Client: The target is a flavodoxin family protein, and the binder is a 63-residue minibinder.
Target sequence: MEILVINDSPRKGGNTEILLDTMIAGAQEAGATISKVELRSLDVSPCRACDACKSTGKCVQKDDMEDLLSKMKRCDVWILGTPVYWWGPTAQLKAFIDRWYGVSRDIFKNRKFALVIPLGSSNPKTAQHVLGMFEDISAYLGMKQIGTLLAPGVYERGEAKTRPDLLEEATKLGKLIAGQSTKGKRN
Starting binder, the first baseline: MPKYDELMMYRIAFAVAHTGSAEAAAQYFKNQGEDISERTIRAYMDEVKKANPELLRRYGLID
The structures discussed here are computed, and whether each mutation helps or hurts binding is likewise a computer prediction that no experiment has confirmed.

Client: Does the H18G/R58F mutant bind the target less well than the baseline?

Consultant: Yes, far less well, by prediction. In the baseline, H18 on helix 1 packs against the target's L131 and hydrogen-bonds to its E135. R58 on helix 4 lies over P152 and L166 and forms salt bridges with D165 and E169. The mutant's complex isn't predicted confidently enough to read new contacts. Glycine has no side chain to replace histidine's, and phenylalanine can't pair with acids, so either mutation could be to blame. The baseline stays.

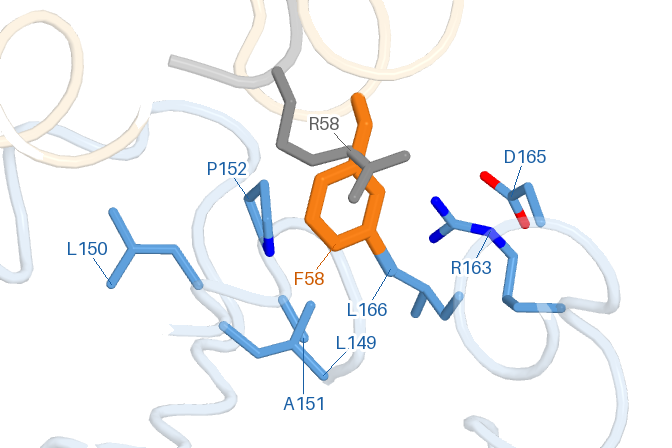
Close-up of R58F near target residues P152, D165 and L166, with the old side chain gray, the new one orange and the target blue. Here and below, any dashes link polar atoms that lie close in one sampled model; the text follows the consensus of the predictions, so the two can differ.

Client: Is Y10W/R11E a gain or a loss for binding, in your view?

Consultant: Seemingly a loss, and a large one in the predictions. Both residues are on helix 1. Y10 packs on the target's E169, L173 and L176; W10 gives up L176, touches K172 and hydrogen-bonds to the backbone of T148. R11 packs on I146 and hydrogen-bonds to the backbone of Q145. E11 keeps I146 but trades that bond for others at G147 and T148. R58 also loses its salt bridge with D165. The contacts don't explain so large a drop, and the baseline is unchanged.

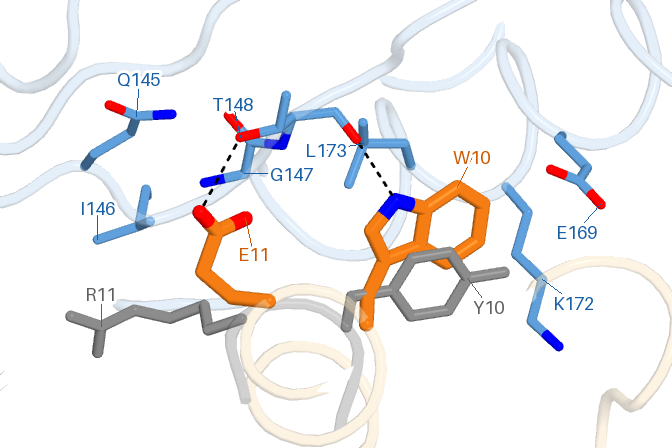
Close-up of Y10W and R11E near target residues I146, T148, E169 and L173.

Client: Would H18G/N31D be considered an affinity-maturing change?

Consultant: No, it is predicted to erode affinity badly. H18 again gives up its side chain, and with it the means to reach the target's L131 and E135. N31, on helix 2, only grazes A139 in the baseline, so it has little contact to lose. The mutant's pose is too uncertain to interpret. Losing the histidine is a reasonable suspect, but H18G has yet to be seen without a partner. The baseline stands.

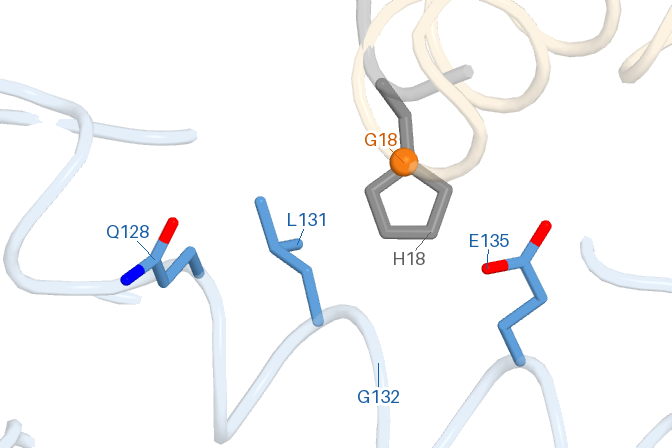
Close-up of H18G near target residues Q128, L131, G132 and E135.

Client: What's the likely effect of Q32N/Y59S?

Consultant: Likely a loss in binding, a plain one. Q32 on helix 2 packs on the target's S138 and hydrogen-bonds to the backbone of Q145. The shorter N32 bonds instead to S138 and the backbone of M143, while its own backbone bonds to K144. Y59 on helix 4 packs on L150, and S59 makes no steady contact. Losing that aromatic ring may contribute, but the pair can't be separated. The baseline is kept.

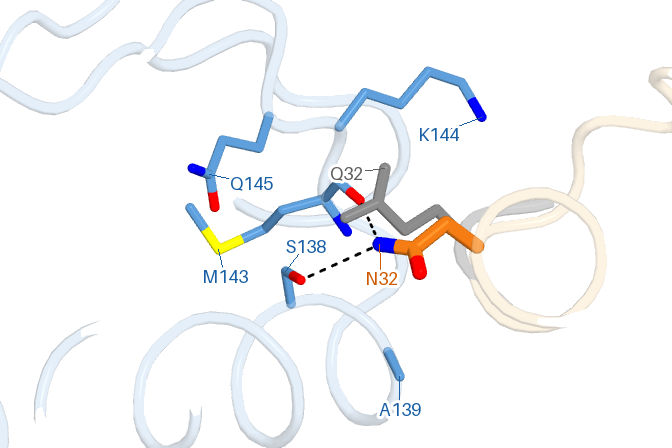
Close-up of Q32N near target residues S138, M143, K144 and Q145.

Client: Does the Y28D/E34T mutant bind less well than the baseline?

Consultant: Yes, much less well, according to the predictions. Y28 on helix 2 packs on the target's E135, and E34, in the loop that follows, packs on K144. No reliable pose comes with the mutant. The charges offer a likely reason: D28 would put an acid near the acidic E135, while T34 removes an acid from beside a lysine. The baseline doesn't change.

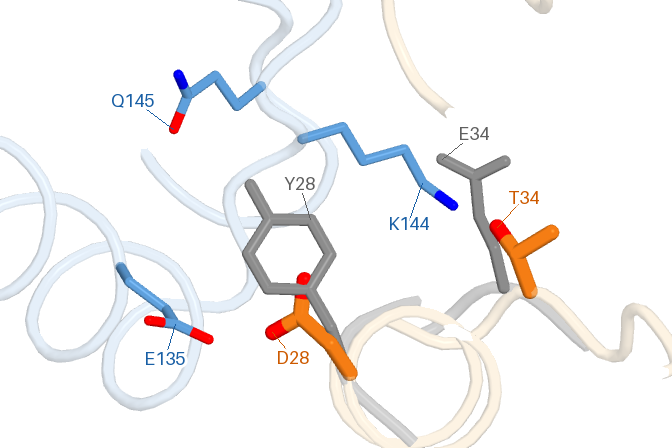
Close-up of Y28D and E34T near target residues E135, K144 and Q145.

Client: And R11I/Y28R, gain or loss?

Consultant: Seemingly a loss, again predicted to be large. I11 could still offer a greasy surface to the target's I146, but it can't make R11's hydrogen bond to the backbone of Q145. R28 would bring a positive charge towards E135, which looks favorable on paper. The model can't place this complex with confidence, so the contacts leave the result unexplained. The baseline remains.

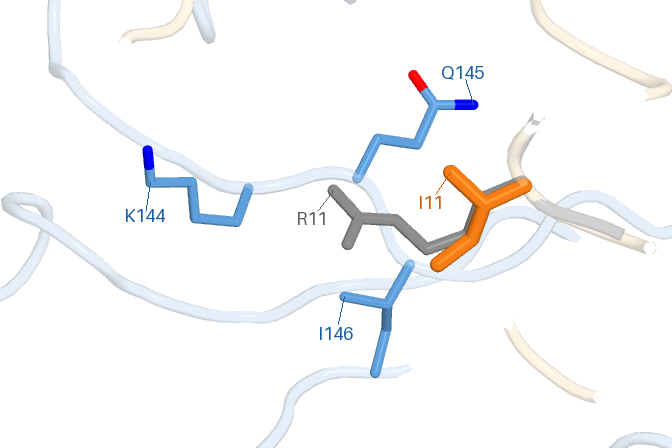
Close-up of R11I near target residues K144, Q145 and I146.

Client: Would R11L/H18Y mature affinity?

Consultant: No, predicted affinity stays about flat. L11 still packs on the target's I146 but loses the bond to the backbone of Q145. Y18 keeps H18's contacts with L131 and E135 and adds a hydrogen bond to the backbone of G132. Perhaps the gain at 18 offsets the loss at 11, though the pair alone can't show it. Neither mutation is carried forward.

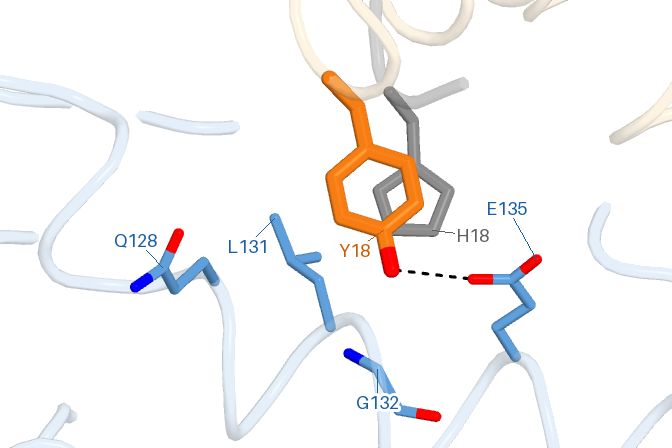
Close-up of H18Y near target residues Q128, L131, G132 and E135.

Client: What's the likely effect of R11K/Q32G?

Consultant: Likely a large loss in binding. K11 keeps the positive charge and the packing on the target's I146, but not the hydrogen bond to the backbone of Q145. G32 has no side chain with which to hold S138 or Q145, and is left grazing K144. E34 also comes off K144. Fewer polar contacts fit the predicted drop, with the blame shared between the two mutations. The baseline stays put.

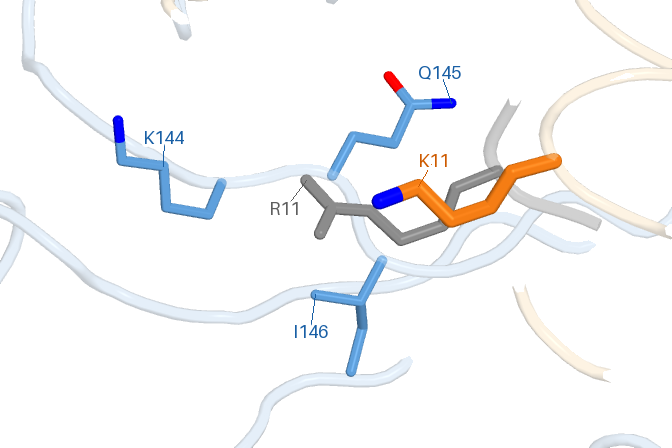
Close-up of R11K near target residues K144, Q145 and I146.

Client: Does L7I/R58E bind less well than the baseline?

Consultant: Yes, far less well, as predicted. L7 on helix 1 packs on the target's I146, L176 and Q180; I7 loses I146. E58 packs on L150 and hydrogen-bonds to its backbone, but gives up R58's salt bridges with D165 and E169 and sits close to E169. Acid facing acid is a likely problem, though L7I may share the blame. The baseline holds.

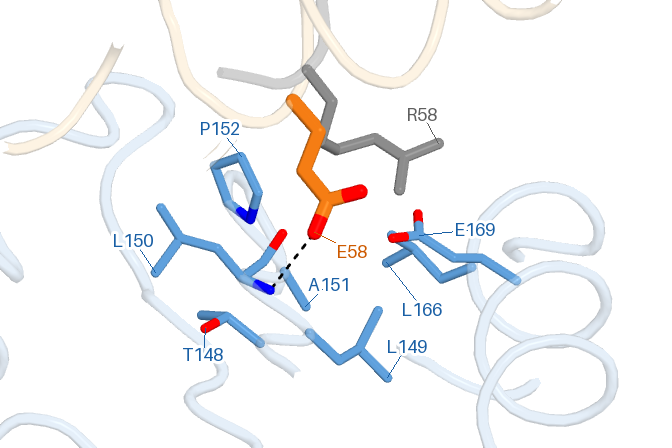
Close-up of R58E near target residues L150, P152, L166 and E169.

Client: A17R/R58A: a gain or a loss?

Consultant: Seemingly a loss, of plain size in the predictions. A17 on helix 1 has no steady contact, and R17 reaches only the edge of the target's P124. A58 touches nothing steadily, so the packing on P152 and L166 and both salt bridges go, and Y59 also leaves L150. The missing arginine is the likelier cause, but the two mutations came together. The baseline is retained.

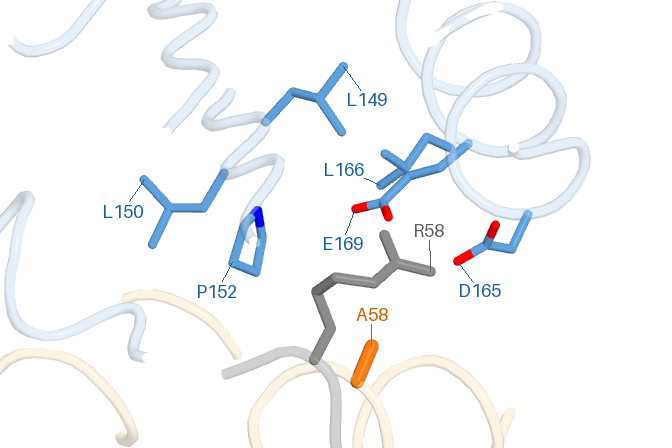
Close-up of R58A near target residues P152, D165, L166 and E169.

Client: Would Q32K, on its own, be affinity-maturing?

Consultant: No, it is predicted to erode affinity severely, and here nothing else changed. Q32 is neutral and polar, touching the target's S138 and bonding to the backbone of Q145. The lysine mutant has no trustworthy pose. One plausible reason is that K32 brings a positive charge close to the target's K144. The baseline is as before.

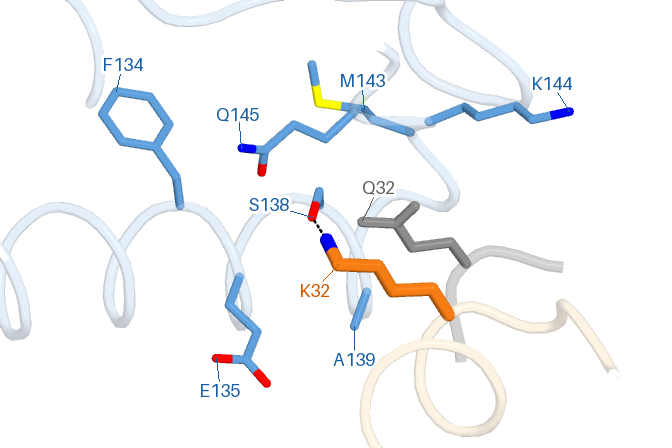
Close-up of Q32K near target residues S138, K144 and Q145.

Client: What's the likely effect of Y10F?

Consultant: Likely a gain in binding. F10 keeps Y10's packing on the target's E169, L173 and L176 and adds K172. The only chemical difference is the lost hydroxyl, so a plainer ring probably suits this largely greasy patch better. Y10F is carried forward, and the mutant becomes the baseline.

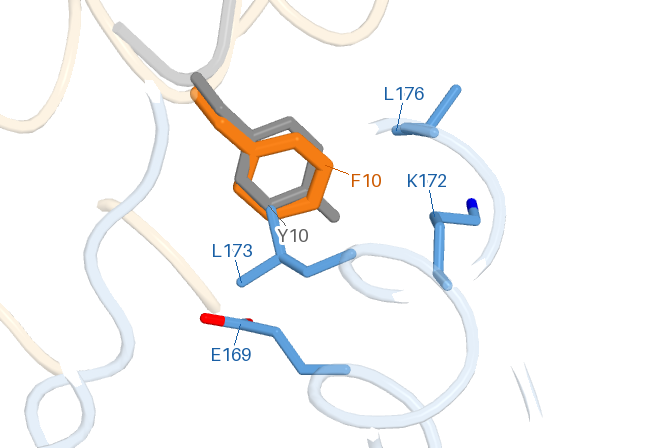
Close-up of Y10F near target residues E169, K172, L173 and L176.

Client: Does F14W bind less well than this new baseline?

Consultant: Yes, less well, by prediction. F14, on helix 1, packs on the target's L131 and T148, and W14 does the same. The differences lie elsewhere in the binder: R58 comes off P152 and Y59 off L150. The bulkier ring may unsettle those neighbors. F14 stays in the baseline.

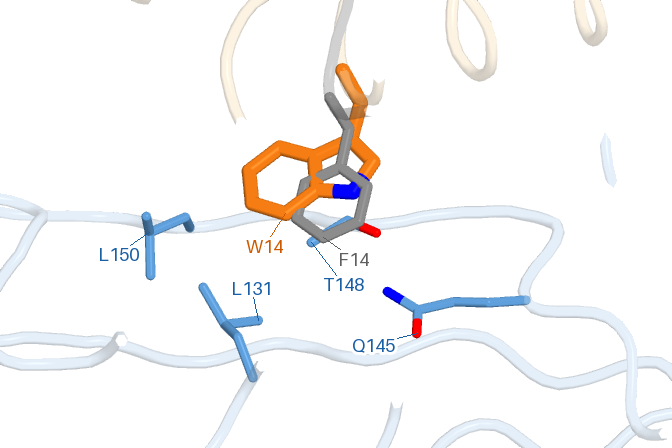
Close-up of F14W near target residues L131, T148 and L150.

Client: H18R/Y28W: a gain or a loss?

Consultant: Seemingly a gain. R18 keeps H18's packing on the target's L131, forms a salt bridge with E135 and hydrogen-bonds to the backbone of Q128. W28 packs on E135 and Q145 and hydrogen-bonds to E135. There are costs: R58 loses P152 and its salt bridge with D165, though it gains a bond to the backbone of L150, and Y59 leaves L150. A positive charge facing E135 is a likely benefit, but the pair shares the credit. Both mutations join the baseline.

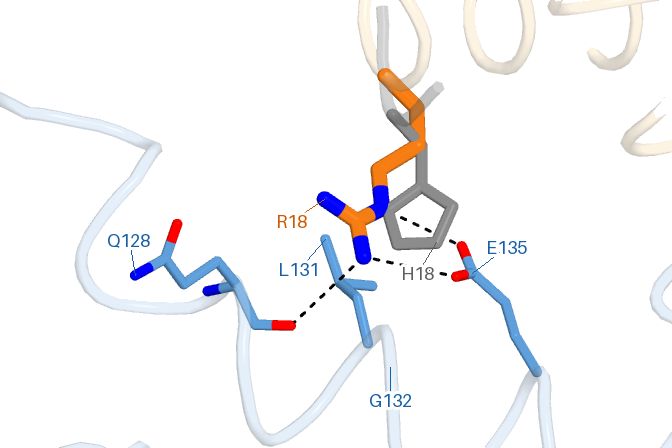
Close-up of H18R near target residues Q128, L131, G132 and E135.

Client: Would L7I alone be an affinity-maturing change?

Consultant: No, it is predicted to erode affinity heavily. L7 now packs on the target's I146, L176, I177 and Q180, and I7 loses only I146. Leucine and isoleucine are equally greasy and equal in size, so the likely issue is shape: isoleucine branches closer to the backbone. L7 remains in the baseline.

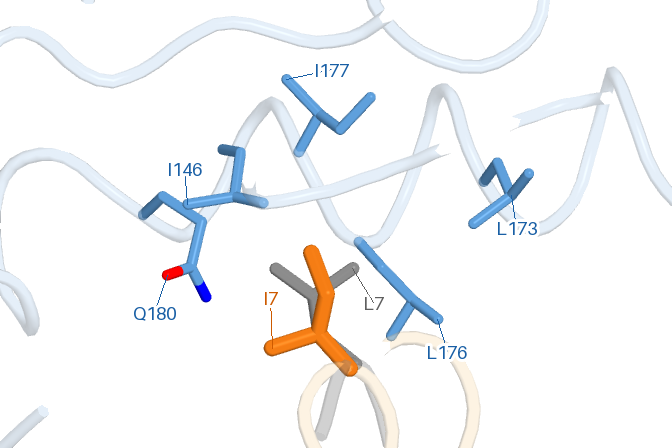
Close-up of L7I near target residues I146, L176, I177 and Q180.

Client: What's the likely effect of F14W/N52Y?

Consultant: Likely a gain in binding. W14 packs on the target's L131, T148 and L150 and hydrogen-bonds to T148. N52, in a loop, has no steady contact, whereas Y52 packs on K172 and hydrogen-bonds to it. L55 also picks up E169, while F10 drops it. F14W alone was predicted to hurt an earlier baseline, so the gain may come from Y52 or from the altered surroundings. Both mutations are carried forward.

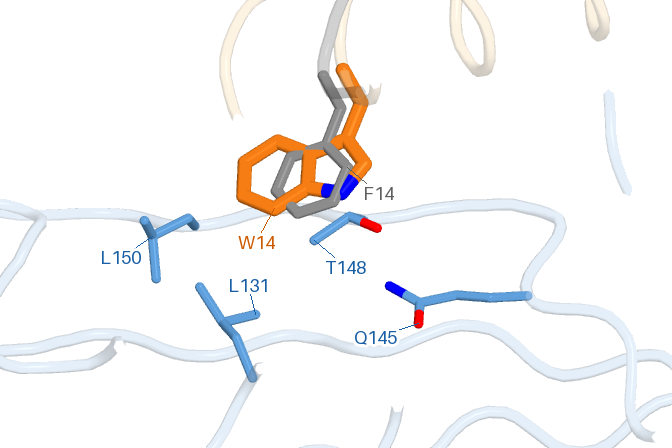
Close-up of F14W near target residues L131, Q145, T148 and L150.

Client: Does L7I bind less well than this latest baseline?

Consultant: Yes, far less well, in the predictions. I7 keeps the target's I146 and L176 and swaps I177 for Q180. Around it, E6 loses its salt bridge with K172, and F10 comes off K172 and L176. Shape again seems the likeliest reason, since greasiness and size are unchanged. The baseline keeps L7.

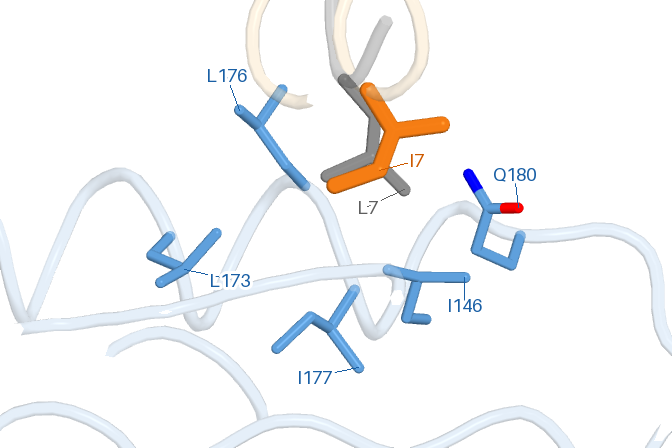
Close-up of L7I near target residues I146, L176, I177 and Q180.

Client: Which design is the overall best, then?

Consultant: The baseline that L7I failed to improve, carrying Y10F, F14W, H18R, Y28W and N52Y. It is predicted to bind far better than the starting design.
Final binder: MPKYDELMMFRIAWAVARTGSAEAAAQWFKNQGEDISERTIRAYMDEVKKAYPELLRRYGLID

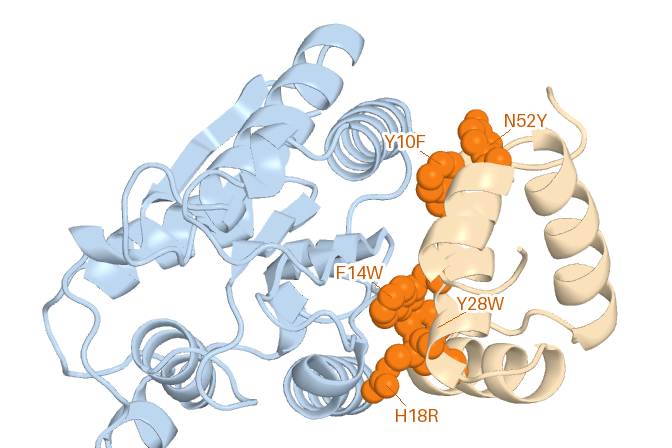
The whole final complex, with the target pale blue, the binder pale orange and the side chains that differ from the start shown as orange spheres.

Client: What does this target want from a binder?

Consultant: The predictions favor a greasy stripe along helix 1, edged with well-placed charges. Position 7 wants leucine, against the target's I146 and L176; isoleucine fares far worse every time, twice as the only change. Position 10 wants a plain aromatic ring, and phenylalanine beats tyrosine there. Position 14 takes an aromatic against L131 and T148, but tryptophan is favored only alongside Y52, which reaches K172.

Around the target's E135, arginine at 18 and tryptophan at 28 are favored as a pair. Glycine at 18 and aspartate at 28 look poor, though each was tried only with a partner. Position 32 wants glutamine: lysine alone is strongly disfavored, and asparagine and glycine did badly in company.

Arginine at 58 suits the acidic E169; phenylalanine, glutamate and alanine all came with losses, never in isolation. Arginine at 11 looks useful for the backbone of Q145, but less certainly, since leucine there, paired with H18Y, came out level. E6 and E34 sit well beside K172 and K144, though E6 was never varied and E34 only together with Y28. Above all, avoid placing acid against E135 or E169, or adding a lysine near K144.